User: The target is a GntR family DNA-binding transcriptional regulator from Streptosporangiaceae, and the design is an 83-residue minibinder.

Target sequence: MRDIADLLRIAVDIPLVVRRHLVVLDGHPAATADSYIPAHLVEGTRIARPEKIPGGVHAALAEILGAPLTRAVETLVARMPTLVETETLQLLPGTPVVELVRTIHAGDRPVEVTAWLFDASRHRFVYDVPMD

Starting design: SFLEFEVPPKDIEIQIKDVEIDGKKYDAIITVTEKKDENNKDILVVKIILIDKETGEETKVGPFPFLGLKPGPVKIIIDIDLN

Modelled complex:
């Protein structure tokens, strides 16, 4: 697992806001999603409050920064879950997970990391990649 | 509904009274524990118990492992949906 501070190119003591939600599909946990943001970027905004963010965290972040989010770098790793992850997602024995970590940039600056953990038995990953 | 808290120094229990989740009132007990996973990596594990203020019924939420986090200046906001 990559260090969140390294992905954000900040020191480890820089304050963070972390937003976690559980994705439920047909009444059963299917994934967790965490959004990690340096606190100073979002202090006093709805991102730093315990409330819904209409339109999602990325759109809100672009609005707050006054700048578009221009690049995402994703890493996907398929692996067996830890014991805690098995409990979190209520996984049957032998069920693998996919760890997806996405670093979002405004210009050249990383501003947000999304960390997903998926129950691999319940997700298909489809990419529509533009070809120049 | 959302529950927010700052990560305490280490292995501490947090109580939040009168939290409203999905139209009902609860007391929340939050336990934050630094552990090592099966790969000997440090993780931060959050466990939440919601106690229904009318019935006393306990509901466990989590555990929530956070990889790459250490105890320190982190505010955690968790989206809790009891349906």
């Amino acid at each position: 697992m990559r260090d969140i501070a390294d992905l954000l190119r900040i020191a480890v003591d820089i304050p963070l806001v972390v937003r976690r939600h559980l994705v439920v599909l047909d009444g059963h946990p299917a994934a967790t999603a965490d959004s990690y943001i340096p606190a100073h970027l979002v202090e006093g905004t709805r991102i730093a409050r315990p409330e819904k963010i209409p339109g999602g965290v990325h759109a809100a972040l672009a609005e707050i920064l006054g700048a578009p989010l221009t690049r995402a770098v994703e890493t996907l790793v398929a692996r067996m879950p830890t014991l805690v992850e098995t409990e979190t997602l209520q996984l049957l024995p032998g069920t693998p997970v996919v760890e997806l970590v996405r670093t979002i940039h405004a210009g050249d600056r990383p501003v947000e990391v999304t960390a997903w953990l998926f129950d691999a038995s319940r997700h298909r990953f489809v990419y529509d990649v533009p070809m120049d | 509904s959302f529950l927010e808290f700052e990560v305490p120094p280490k292995d501490i229990e947090i109580q939040i009274k009168d939290v409203e989740i999905d139209g009902k009132k609860y007391d929340a007990i939050i336990t934050v524990t630094e552990k090592k996973d099966e790969n000997n990596k440090d993780i931060l594990v959050v466990k939440i118990i919601l106690i229904d203020k009318e019935t006393g019924e306990e509901t466990k939420v989590g555990p929530f492992p956070f990889l790459g986090l250490k105890p320190g200046p982190v505010k955690i906001i968790i989206d809790i949906d009891l349906n």

How does the binder sit?

Expert: Its last strand, including Lys75, Ile77 and Asp79, pairs backbone to backbone with the target strand from Leu16 to Arg20. Binder Phe2 and Glu4 lie against target Pro50, while binder Pro63 and Pro65 meet the target helix bearing Val84 and Thr88. All structures and binding changes here are computed predictions, not observations.

User: In round one, where does E38A/P63F/F66Y/K75E land relative to the start?

Expert: Far below it, by prediction, so the start remains the working design. No reliable pose emerges. All four positions touched the target, including binder Phe66 against target Val18, Arg20 and Asp34, so no single mutation can be blamed.

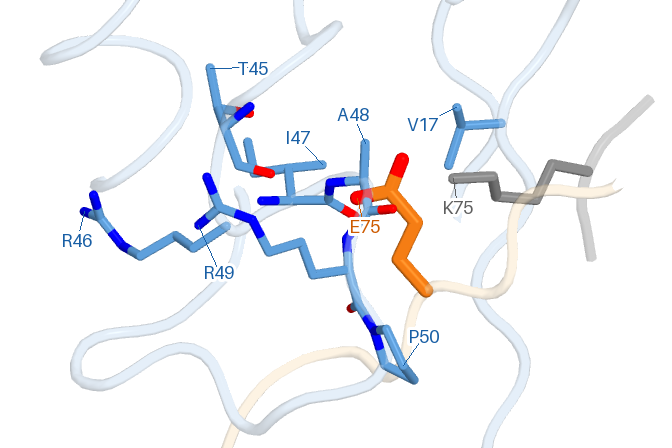
K75E overlaid on the earlier pose near target Val17 and Ala48, with the old side chain gray, the new orange and the target blue. Each close-up shows one of several predicted models, with close polar atoms joined by dashes; the discussion ignores those that don't recur across predictions.

User: Does D37F/F66L/K75E/I76V make a better binder?

Expert: No, a predicted much worse one, again with no dependable pose. Both rounds replace binder Phe66 and reverse the charge at 75, which makes these suspects without isolating either.

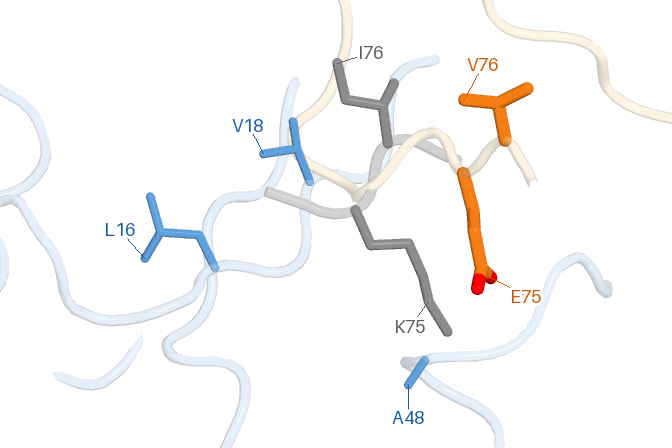
K75E/I76V overlaid on the earlier pose, with target Leu16, Val18 and Ala48.

User: E38D would impair recognition of the target. True?

Expert: Not true; predicted recognition stays steady, and we keep Glu38. The shorter aspartate gives up packing on target Thr82 and Leu83 and a hydrogen bond to the latter's backbone, suggesting these contacts are dispensable.

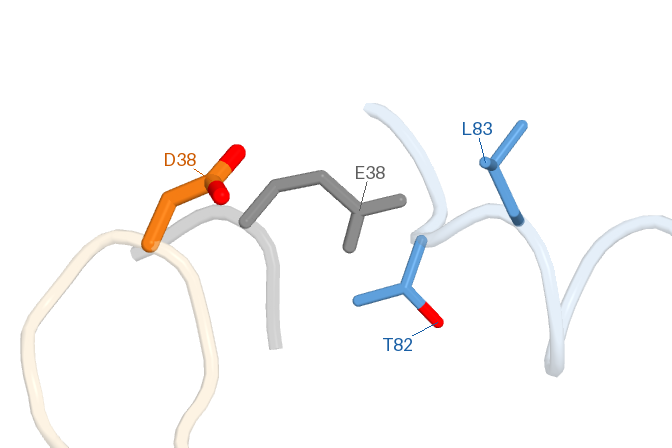
E38D with target Thr82 and Leu83.

User: If we swap in E38S/V74D/I77T/I78Q, does the binder hold on differently?

Expert: Yes, its predicted hold is far weaker, and its placement uncertain. Three nonpolar residues in the pairing strand turn polar, including Ile77, which lay against target Arg19 and Ala48 through Pro50. Lost hydrophobic packing is a plausible cause.

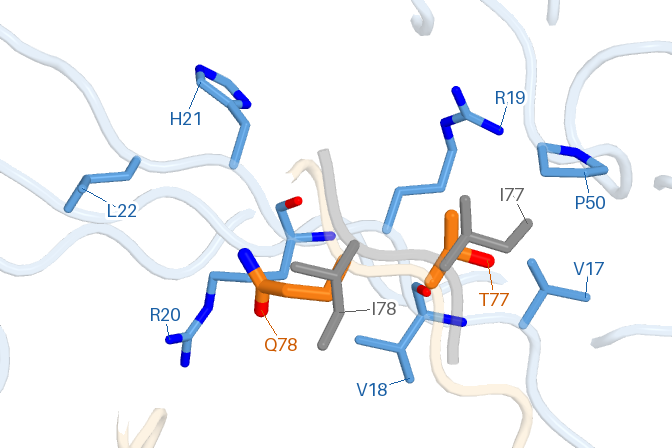
I77T/I78Q overlaid on the earlier pose, with target Arg19, Arg20 and Pro50.

User: Is the binder worse after F2E/E13D/P65Y/P73N?

Expert: Yes, it is predicted to bind worse, without a trustworthy pose. Binder Phe2 covered target Pro50, Glu51 and Lys52, and binder Pro65 and Pro73 also made contacts, so the cause stays open.

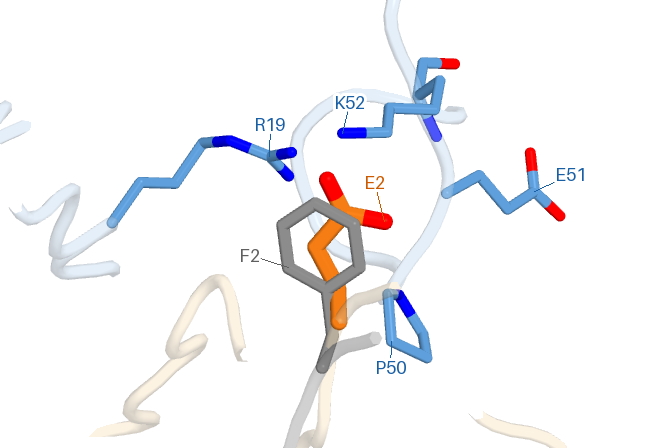
F2E with target Pro50, Glu51 and Lys52.

User: Where does E4M land?

Expert: Above the working design in predicted binding, and it is carried forward. Glutamate touched only target Pro50; methionine packs against Arg49 too. Its flexible, nonpolar side chain probably suits the proline ring and arginine's hydrocarbon stem. Meanwhile, binder Lys75 loses its hydrogen bond to target Ala48, and binder Ile77 leaves Pro50.

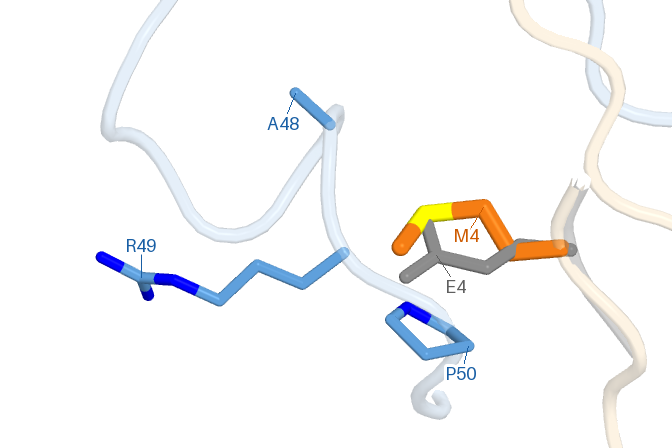
E4M with target Ala48, Arg49 and Pro50.

User: Does I12T/N40D/E57K/L67S improve the binder?

Expert: Yes, it is predicted to, and all four join the working design. Binder positions 12, 40 and 57 make no lasting contact before or after, and 67 only grazes the target either way. The contacts don't explain the gain.

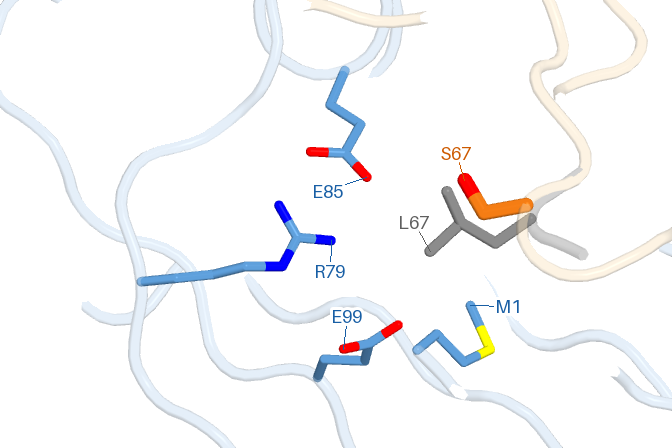
L67S with target Met1, Arg79, Glu85 and Glu99.

User: P73N would impair recognition. True?

Expert: Not true; modelled recognition is about the same, and Pro73 stays. In this binder loop, asparagine loses touch with target Asp13 but retains packing on Pro15 and the backbone hydrogen bond with Leu16, which may matter more than the ring.

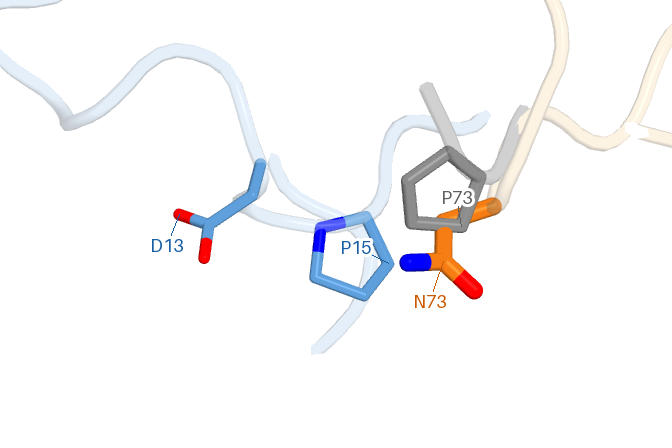
P73N with target Asp13 and Pro15.

User: With P8G, does the binder hold on differently?

Expert: Yes, it is predicted to hold far better, and this becomes the working design. Neither residue at this loop position steadily touches the target. Elsewhere, binder Val74 gains packing on target Leu16, binder Asp37 and Glu38 leave target Thr82 and Leu83, and binder Asp42 nears the like-charged target Asp3. Glycine's flexibility may let the binder settle differently, though the contacts alone don't account for the gain.

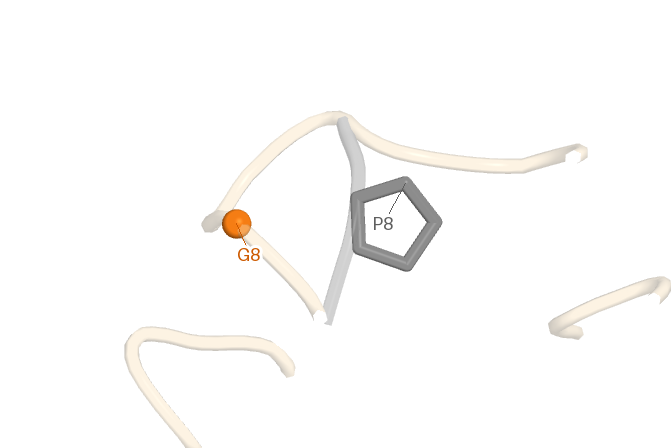
P8G with the old binder overlaid on the new pose and no target residue near enough to draw.

User: Is the binder worse after F2M/V45M/P73D/I76L?

Expert: Yes, far worse by prediction. Compared with phenylalanine, binder Met2 reaches target Arg19 but loses His21 and Lys52. Binder Asp73 lacks the backbone bond to target Leu16, and binder Pro63 leaves the target helix. New packing by binder Leu76 on target Val18 apparently cannot compensate.

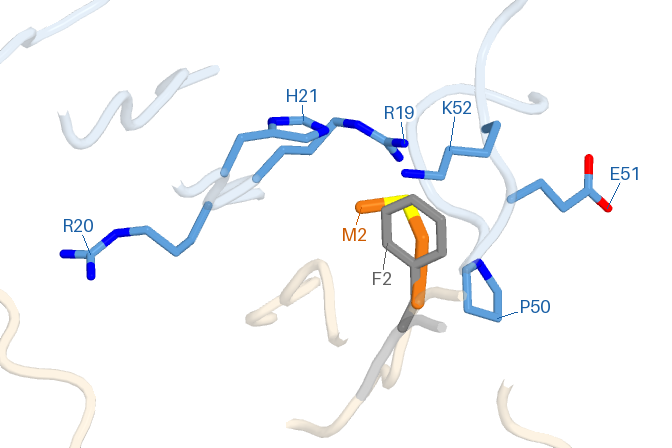
F2M with target Arg19, His21, Pro50 and Lys52.

User: Where does K75Q land?

Expert: On par in the predictions, so Lys75 stays. Glutamine preserves the backbone bonds with target Leu16 and Val18 and the packing on Val17, adding a hydrogen bond to Ala48's backbone. A positive charge seems unnecessary here.

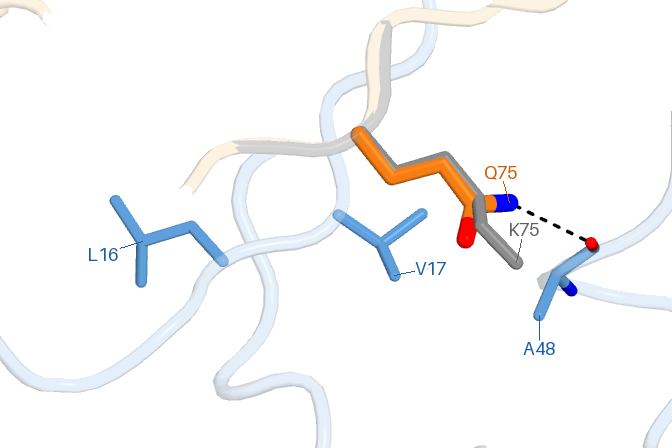
K75Q with target Leu16, Val17 and Ala48.

User: Does L69Y make a better binder?

Expert: No, a worse one, as modelled. Leucine in this binder loop packed against target Tyr36, whereas tyrosine finds no stable contact, and binder Val74 loses target Leu16. The larger, rigid ring probably fits poorly.

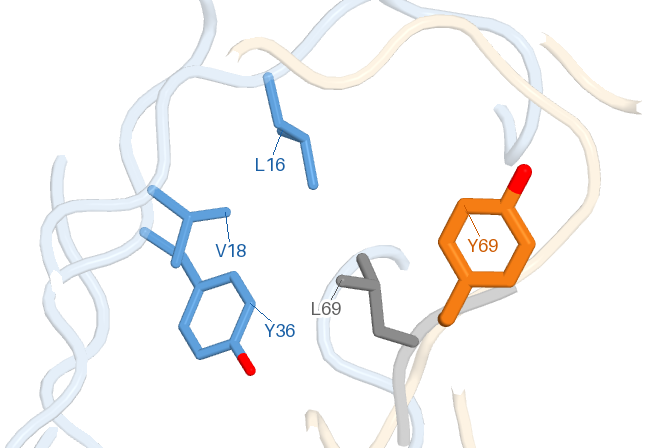
L69Y with target Leu16, Val18 and Tyr36.

User: P65L/K75R/I77T/I78T would impair recognition. True?

Expert: True; predicted recognition falls sharply. Binder Leu65 loses proline's packing on target Glu85 and Thr88, and binder Thr77 trades target Arg19, Ala48 and Arg49 for Pro50. The strand pairing survives, and binder Arg75 gains a salt bridge with target Glu43, but these evidently aren't enough.

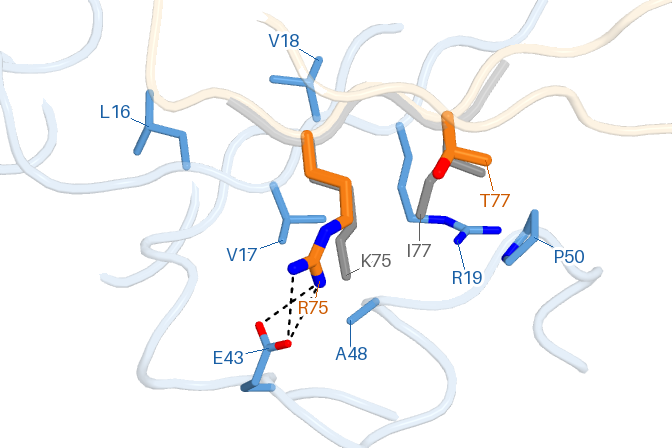
I77T/K75R with target Arg19, Glu43, Ala48 and Pro50.

User: With F64N, does the binder hold on differently?

Expert: Yes, it loses much of its predicted hold. Phenylalanine only brushed target Arg20 and Thr88, and asparagine still brushes Arg20, while binder Val74 loses target Leu16. Such small changes explain little; the ring may instead support the binder's own fold, positioning neighbours Pro65 and Phe66.

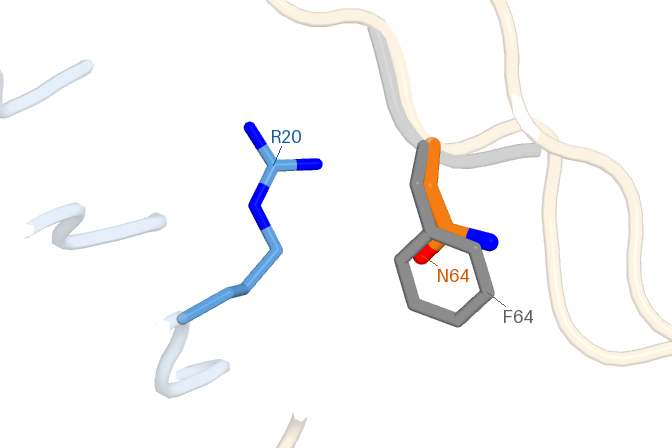
F64N with target Arg20.

User: Is the binder worse after K41E/F64M/K75E/I78E?

Expert: Yes, it is predicted to bind far worse, and no convincing pose forms. Binder Lys41 had hydrogen-bonded to target Met1's backbone, and binder Ile78 had packed on target Arg20. Three new negative charges arrive as Phe64 goes, so their effects can't be separated.

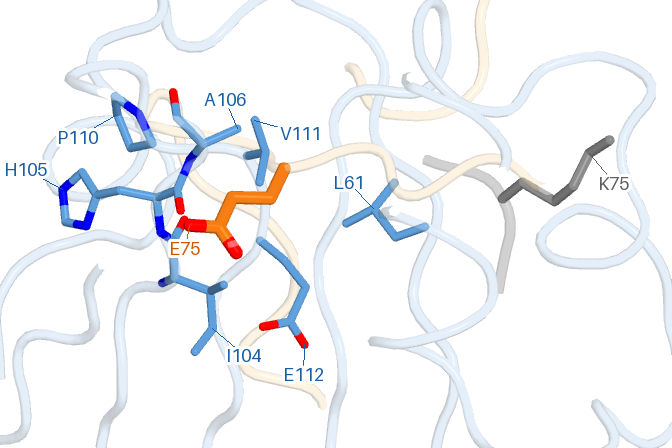
K75E overlaid on the earlier pose, with target Leu61, His105 and Glu112.

User: Where does P63F land on its own?

Expert: Far below the working design, by prediction. Phenylalanine keeps the contact with target Val84 and the backbone hydrogen bond to Thr88, but loses Glu87. Compact proline may fit this helix better, or hold the binder loop in shape.

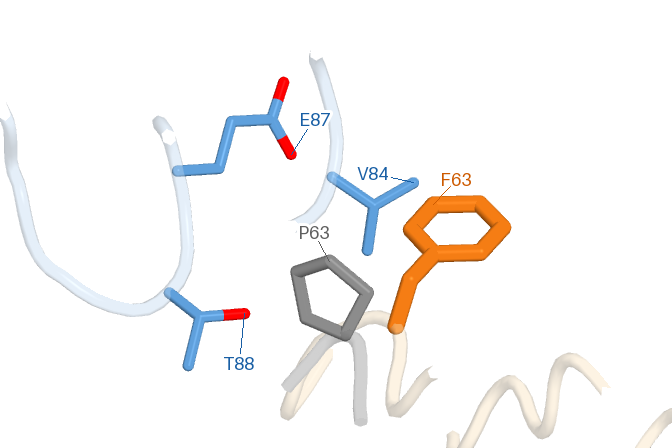
P63F with target Val84, Glu87 and Thr88.

User: Does I77T alone make a better binder?

Expert: No, a predicted worse one. Threonine keeps the backbone pairing and the contact with target Arg19, but exchanges Ala48 and Arg49 for Pro50, while binder Lys75 loses target Val17. Both side chains are beta-branched and suit strands, so isoleucine's larger nonpolar surface is the likely difference.

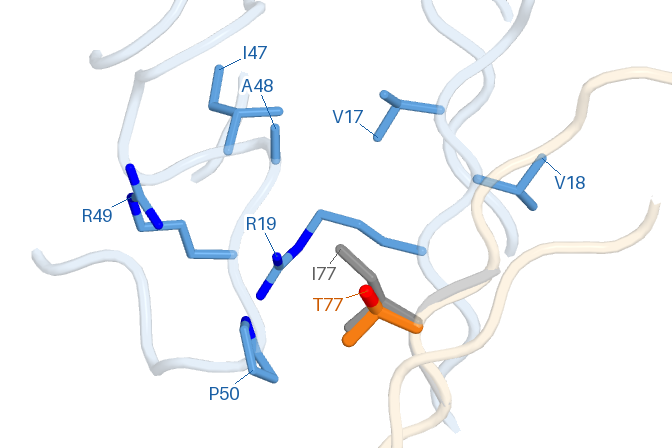
I77T with target Arg19, Ala48, Arg49 and Pro50.

User: F64Q/F66Q/G68W/I77R would impair recognition. True?

Expert: True; the predicted loss is large, with no reliable pose. Two aromatic rings disappear, bulky tryptophan replaces a glycine whose backbone bonded with target Ile4, and position 77 brings positive charge to a site beside target Arg19 and Arg49. Any of these could contribute.

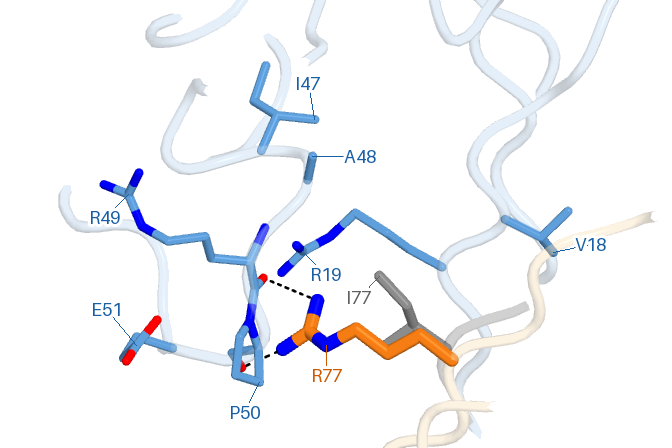
I77R overlaid on the earlier pose, with target Arg19, Ala48 and Arg49.

User: With M4R, does the binder hold on differently?

Expert: Yes, its predicted hold weakens, so Met4 stays. Arginine retains target Pro50 and hydrogen-bonds to Ala48's backbone, but loses the packing on Arg49. With both glutamate and arginine trailing methionine, this spot seems to prefer a nonpolar side chain.

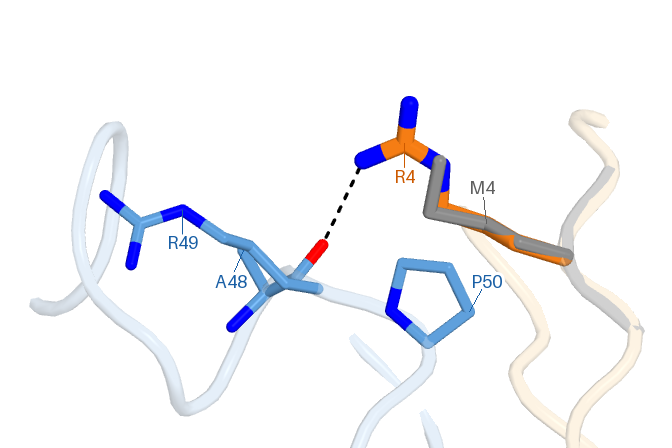
M4R with target Ala48, Arg49 and Pro50.

User: Which design is best overall?

Expert: The one carrying E4M/P8G/I12T/N40D/E57K/L67S. It is predicted to bind far better than the start, with a confidently modelled interface.

Final design: SFLMFEVGPKDTEIQIKDVEIDGKKYDAIITVTEKKDENDKDILVVKIILIDKETGKETKVGPFPFSGLKPGPVKIIIDIDLN

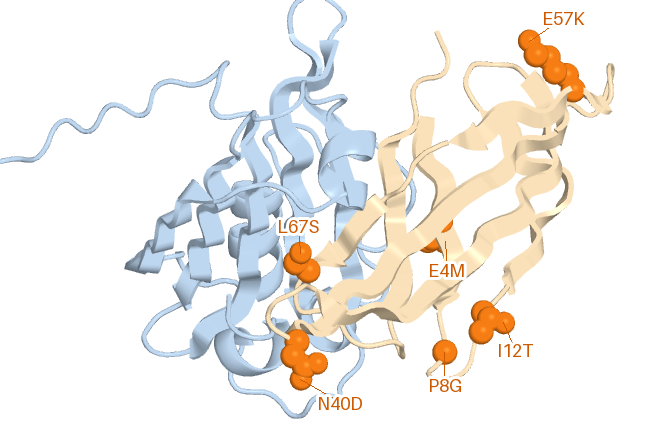
The final complex, with the target pale blue, the binder pale orange and side chains that differ from the start as orange spheres.

User: What does this target want from a binder?

Expert: The predictions favor a strand paired with target Leu16, Val18 and Arg20, flanked by nonpolar packing. On the binder, that means Ile77 and Met4 against the target loop around Arg49, Leu69 against target Tyr36, and Pro63 against the helix at Val84. Away from close contact, they favor glycine at 8 and phenylalanine at 64. Binder Phe2, Pro65, Phe66 and Ile78 also carry the interface, though they were changed only in combinations.

There is room for aspartate at 38, asparagine at 73 and glutamine at 75. The predictions argue against charged residues at 4, threonine at 77, asparagine at 64 and aromatic rings at 63 or 69. Every variant with glutamate at 75 also fares badly, although that mutation never appears alone.